Researcher: The target is the Sphingomonas protein annotated as DNA mismatch repair protein MutT. The site spans several strands and neighbouring loops, and the design is a 68-residue minibinder.

Target: MTAVPCPPPPSPSAPPPPSGGGSGRTPRPAARILLVDGENRVLMFRFTPDDRPPLWCTPGGAVDPGESYAAAARRELWEEVGLDMDCGPEVARRVVDFRTFEGVEVTADERYFRVDIETCDVAAGGLTDQERKLLVGHRWFSRNDIAGHDELLYPADLVELLDATERRHAG

Starting binder: MRYVEVPLSLLVAIWARLLRYIKRNPDAKNPQIRIVLKLLDRLIIGGFDARVTEEEYEMMMEVYRRVQ

Computed backbone of the complex, before any changes:
């Protein structure tokens, strides 16, 4: 079934109508960060857009013109969390169709980066005006929090993604 | 392969009912409901009406009818 672990992004599992095959939607390169703390929790931000229920997303955003995905990840981590760190290598990629919070229909090419830290205080430094209006908070989610969560959570395969990208330690 | 067009509003209604059921029944084992909720999360987050397979639709509607 199209619902297996690590499925396509939150667009419908059925193929979109032929027009969705690359016409009518704006390409949107994006970087997302799996920011994991010393208690194995992942940071999520809560948004309340007008056109769908409240939802939680990993930190991240669009790649600026002339910017690499890695540079975008570092910039977004600083802007949304207040951490200035190299995010390491890309660990996953997702191509998703979605309507942005501004109402633009995009095909996002999302590259995921995993950053492991001990702890941090979230101190957003450069949210866009739209993000400031829609962002209502952040929360560190444990695996149990994800499993019991009762609002939309993106990416939908977050646990599988966290498990597949878990950094191995020598001891 | 056959497809069903499902409006976003119906996806949200199914999703909301299933979440209320899980909240009211926290000790129940609901693997089929959890699978359907994961599918609905993907569809709703996109913000579009969905075109799903008949199998996906039947699965959604089976659990939707089962819970009140």
């Amino acid at each position: 079934m199209t619902a297996v672990p690590c499925p396509p992004p939150p667009s419908p599992s059925a193929p979109p109508p032929p027009s969705g095959g690359g016409s009518g939607r704006t390409p949107r390169p994006a970087a997302r960060i799996l920011l994991v703390d010393g208690e194995n929790r992942v940071l999520m931000f809560r948004f309340t857009p007008d056109d769908r229920p409240p939802l939680w997303c990993t930190p991240g955003g669009a790649v600026d013109p002339g910017e690499s995905y890695a540079a975008a990840a570092r910039r977004e981590l600083w802007e949304e969390v207040g951490l200035d760190m190299d995010c390491g290598p890309e660990v996953a990629r997702r191509v998703v169709d979605f309507r942005t919070f501004e109402g633009v229909e995009v095909t996002a090419d999302e590259r995921y980066f995993r950053v492991d830290i001990e702890t941090c205080d979230v101190a957003a430094g450069g949210l866009t005006d739209q993000e400031r209006k829609l962002l209502v908070g952040h929360r560190w989610f444990s695996r149990n929090d994800i499993a019991g969560h009762d609002e939309l959570l993106y990416p939908a395969d977050l646990v599988e993604l966290l498990d597949a990208t878990e950094r191995r330690h020598a001891g | 392969m056959r497809y069903v067009e499902v409006p976003l509003s119906l996806l949200v209604a199914i999703w909301a009912r299933l979440l209320r059921y899980i909240k009211r029944n926290p000790d129940a084992k609901n693997p089929q409901i959890r699978i359907v909720l994961k599918l609905l999360d993907r569809l709703i987050i996109g913000g579009f009406d969905a075109r799903v397979t008949e199998e996906e639709y039947e699965m959604m509607m089976e659990v939707y009818r089962r819970v009140q």

Modeller: Every structure and binding change here is computed from predicted interfaces, not measured. Each step makes substitutions in the template, the best binder so far.

Researcher: Binder R2 has no steady contact, G46 shares a backbone hydrogen bond with target R99, and F48 lies against target R25, D97, F98, R99 and E105. Is R2S+G46R+F48L worth keeping?

Modeller: Yes, predicted binding improves, making this the template. R46 keeps the bond and adds packing on target V96 and F98, while L48 loses only R25. The added packing may help, though no substitution is isolated.

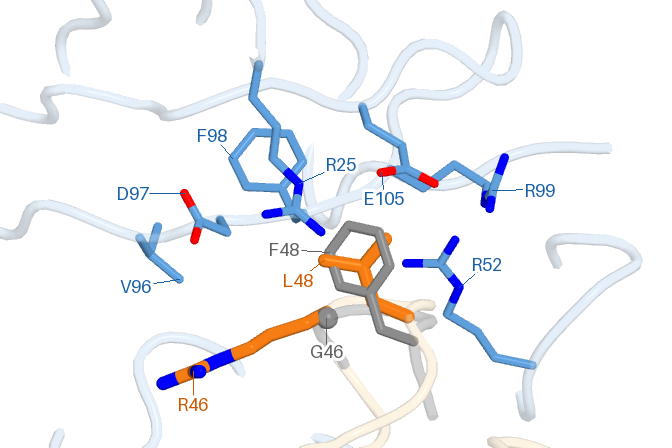
F48L and G46R near target F98 and R99, with old side chains gray, new ones orange and target residues blue. Each close-up shows one of several predicted models, with close polar atoms joined by dashes; the description keeps to bonds found in a majority of the models.

Researcher: R42, on the binder's second helix, touches target A156. What affinity change is expected for R42I?

Modeller: A large decrease, with no reliable pose. Branched isoleucine may lack arginine's reach or needed charge.

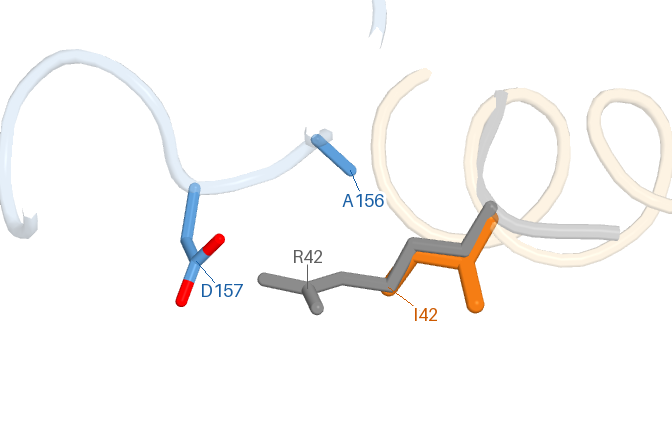
R42I near target A156 and D157.

Researcher: Binder L8 grazes target D51, W15 covers target P53, E151 and L152, and R46 meets target V96 and F98. How does L8F+W15R+R46G compare with the template?

Modeller: Binding is likely impaired. F8 reaches target R52 and R15 bonds to target D150's backbone, but losing tryptophan and arginine packing probably outweighs that.

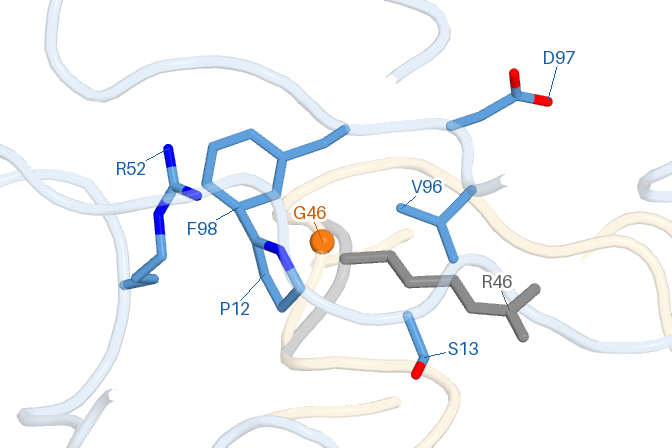
R46G near target V96 and F98.

Researcher: L8A+K23A+L48S changes L8 again, K23's salt bridge to target D150, and L48's packing around target F98. What happens to complex formation?

Modeller: It is predicted to be strongly disfavoured. No dependable pose emerges, perhaps because two separate attachments go at once.

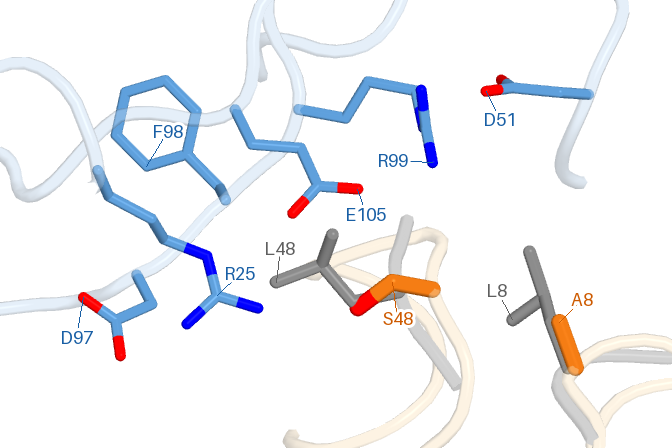
L48S and L8A near target F98 and D51.

Researcher: Binder L19 touches target D150, K38 grazes target E160, and I45 nestles against target L55 and L152 through Y154. Would L19F+K38L+I45L be worth adopting?

Modeller: No, predicted binding declines sharply. Without a trustworthy pose, the cause remains unclear.

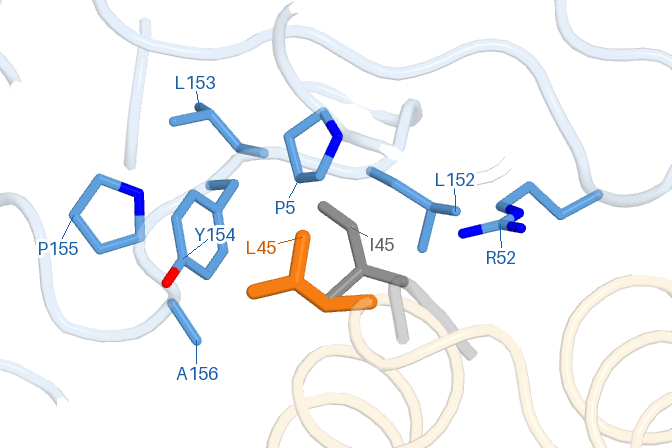
I45L near target L152 and Y154.

Researcher: In the binder's loop, G47 brushes target R52 and R99, beside L48 on the F98 strand. What is expected of G47M+L48A?

Modeller: A decrease in predicted affinity. The binder sits differently, with M47 on target V96 and F98 and A48 disengaged, suggesting methionine cannot make up for leucine's packing.

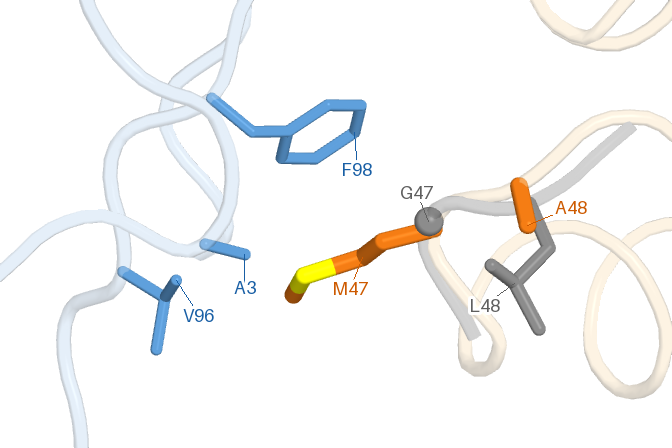
L48A and G47M near target V96 and F98.

Researcher: Binder V12 rests on target P53, I45 around target L152, and R46 on target V96 and F98. How does V12A+I45L+R46H compare?

Modeller: Binding is likely much impaired, and no pose is convincing. Disturbing several packing sites together may be responsible.

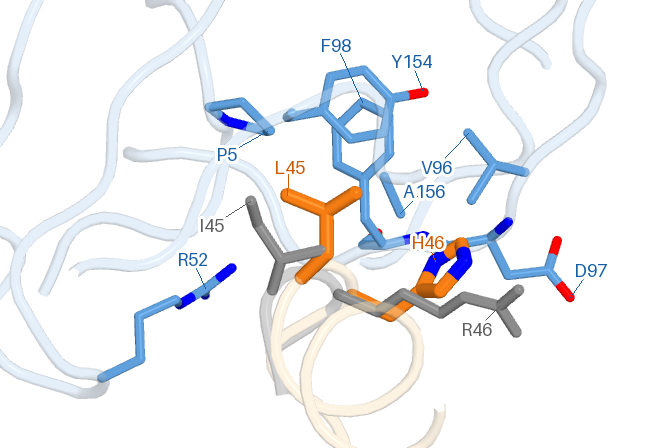
I45L and R46H near target Y154 and F98.

Researcher: How does R42W, at the contact with target A156, affect complex formation?

Modeller: It is predicted to be strongly disfavoured, with no settled pose. Since isoleucine also loses, the position may need arginine's charge or flexible reach.

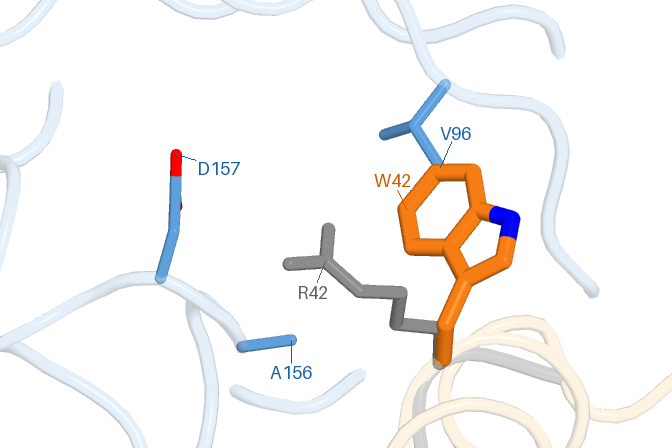
R42W near target A156 and D157.

Researcher: Binder I44 sits against target P53 and L152, and R46 against target V96 and F98. Is I44Y+R46I worth keeping?

Modeller: No, modelled binding falls steeply, leaving placement uncertain. Tyrosine might crowd the hydrophobic patch, but either substitution could be responsible.

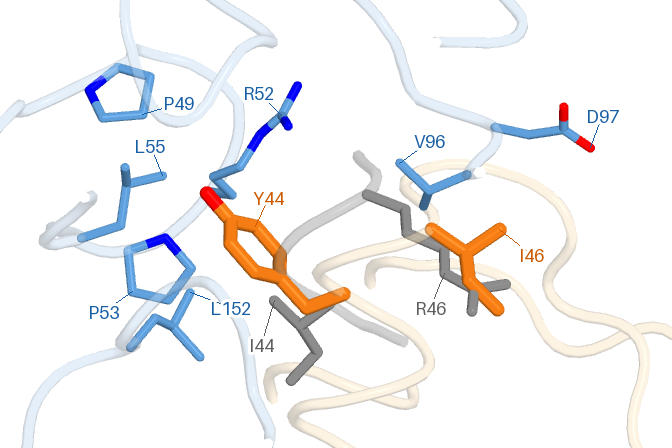
I44Y and R46I near target P53, L152 and V96.

Researcher: On the first helix, V12 and W15 share target P53, and W15 also meets E151 and L152. What affinity change is expected for V12I+W15H?

Modeller: An increase, and both join the template. The pose shifts, I12 touches target R52 and P53, and H15 only grazes L152. The larger isoleucine may compensate for the smaller ring.

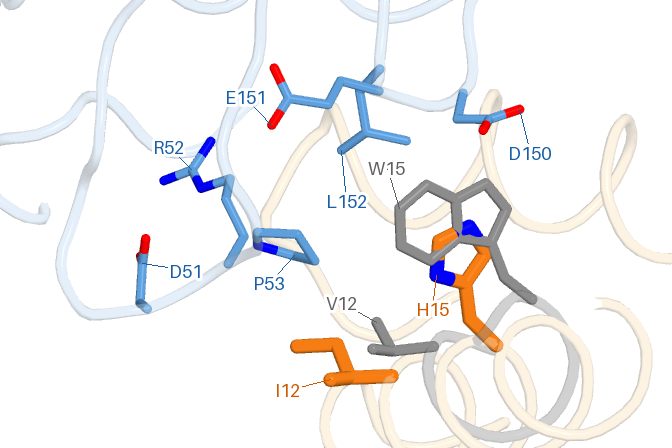
W15H and V12I near target R52, P53 and L152.

Researcher: Binder Y3 has no steady contact, while R46 lies on target F98. How does Y3G+R46E compare?

Modeller: Binding is likely impaired, although E46 still packs there and bonds to target R99. Its charge may be unwelcome near target D97, or glycine may loosen the binder's strand.

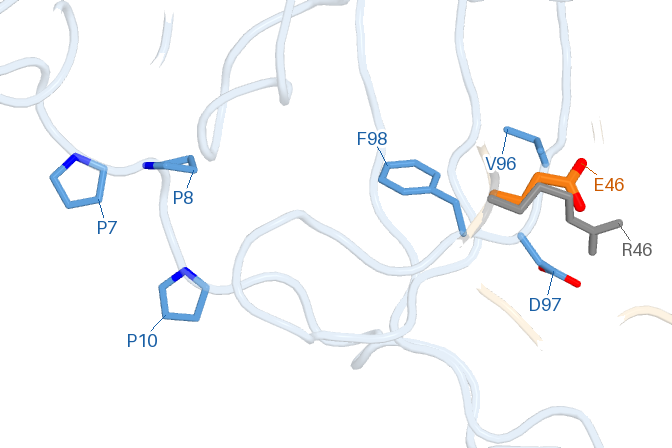
R46E near target V96, D97 and F98.

Researcher: Binder D41 leans on target L152. What does D41N do to complex formation?

Modeller: It is predicted to be favoured, so N41 joins the template. It keeps that packing and gains a hydrogen bond to target L153's backbone, plausibly because an amide can donate one where aspartate cannot.

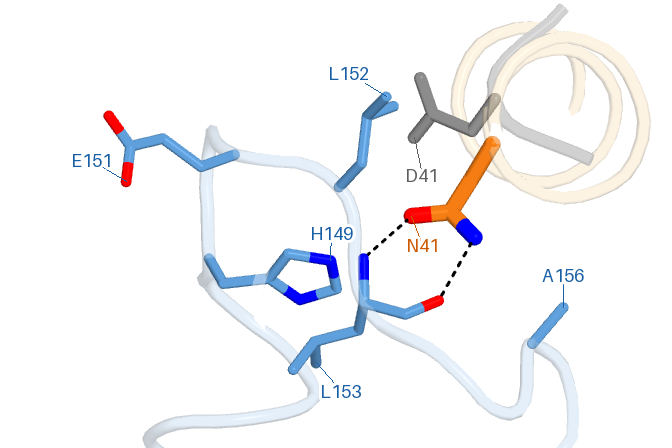
D41N near target L152 and L153.

Researcher: Binder I45 contacts target L55, L152 and Y154, and L48 contacts target D97 through R99 and E105. Is I45M+L48E worth adopting?

Modeller: No, predicted binding drops greatly, without a credible pose. Glutamate may repel target D97 and E105, and methionine may fit poorly.

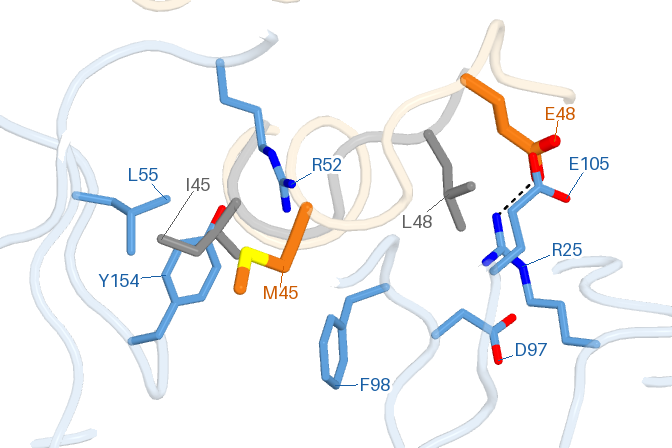
I45M and L48E near target Y154, D97 and E105.

Researcher: Binder N41 bonds to target L153, R42 touches target A156, and I45 sits by target Y154. What affinity change is expected for N41D+R42I+I45L?

Modeller: A large decrease. D41 loses the bond and I42 scarcely reaches A156, while L45 keeps isoleucine's contacts. The earlier single substitutions point toward positions 41 and 42.

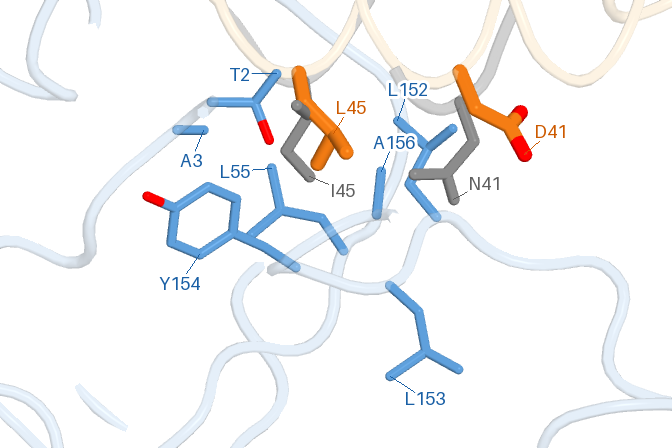
I45L and N41D near target L152, L153 and Y154.

Researcher: Binder I12 touches target P53, R34 forms a salt bridge with target D150, and R46 covers target V96 and F98. How does I12V+R34H+R46W compare?

Modeller: Binding is likely much impaired. V12 and W46 keep their contacts, but the bridge disappears, and the shifted pose loses N41's bond and the packing of L19 and R42. Those losses probably add up.

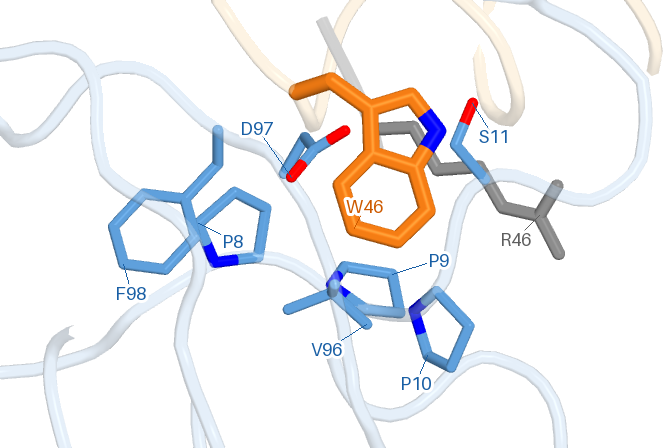
R46W near target V96 and F98.

Researcher: Binder H15 touches target L152, A16 has no steady partner, and I45 meets target L55, L152 and Y154. How does H15W+A16Y+I45V affect complex formation?

Modeller: It is predicted to be favoured, giving a new template. W15 covers target E151 and L152, Y16 reaches target P53, and V45 gives up only L55. Broader aromatic packing may explain the gain, though the effects are not separated.

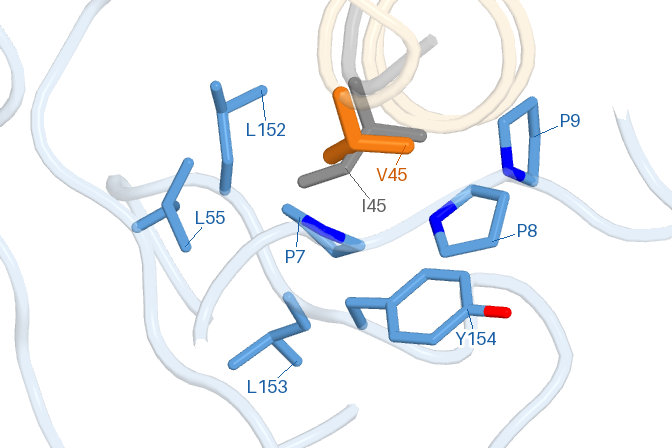
I45V near target L55, L152 and Y154.

Researcher: Binder L11 and L43 lack steady contacts, and L19 rests on target D150. Is L11M+L19N+L43Y worth keeping?

Modeller: Not especially; predicted binding barely changes, so the template stays. M11 and Y43 remain off the interface and N19 just brushes D150, suggesting that packing matters little.

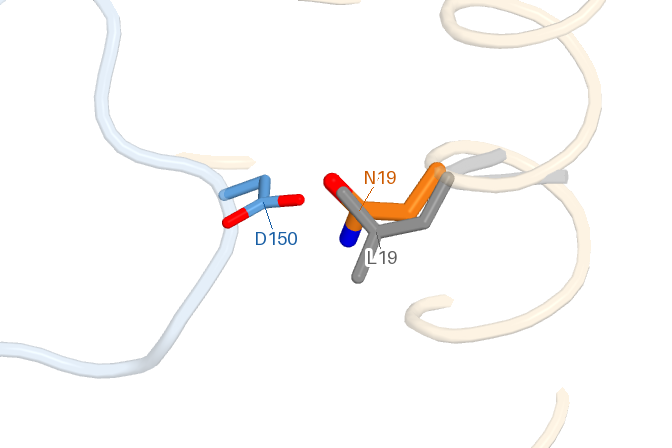
L19N near target D150.

Researcher: Binder N41 bonds to target H149 and L153, R42 touches target A156, and R46 lies on target F98. What affinity change is expected for N41Y+R42K+R46A?

Modeller: A large decrease. Y41 packs more widely but loses the H149 bond, K42 disengages, and A46 retains only its backbone bond. Losing both arginines' packing is a plausible cause.

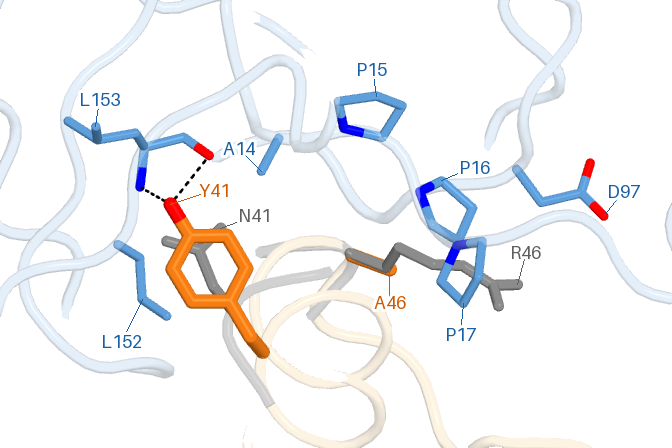
R46A and N41Y near target D97, L152 and L153.

Researcher: Which design is best overall?

Modeller: The one carrying R2S+V12I+A16Y+D41N+I45V+G46R+F48L, which has a confidently modelled interface and is predicted to bind far better than the start: MSYVEVPLSLLIAIWYRLLRYIKRNPDAKNPQIRIVLKLLNRLIVRGLDARVTEEEYEMMMEVYRRVQ

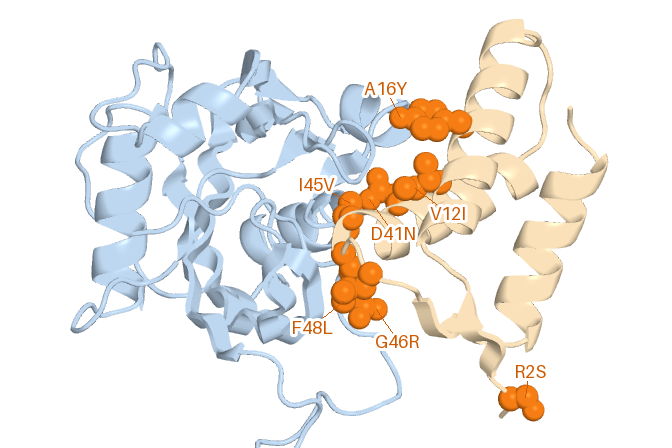
The final complex, with the target pale blue, the binder pale orange and changed side chains as orange spheres.

Researcher: What does this target want from a binder?

Modeller: The predictions favour hydrophobic cover over target P53, L152 and Y154, supplied by aliphatic I12, I44 and V45 and aromatic W15 and Y16. Along the target's F98 strand, they favour R46, combining side-chain packing with a backbone bond to R99, and nonpolar L48. The clearest evidence, from single substitutions, supports a hydrogen-bonding asparagine at binder position 41 and arginine at 42.

They disfavour aspartate at 41 and isoleucine or tryptophan at 42. Less certainly, since these come in combinations, they argue against tyrosine at 44, leucine or methionine at 45, replacing R46, and small or acidic residues at 48.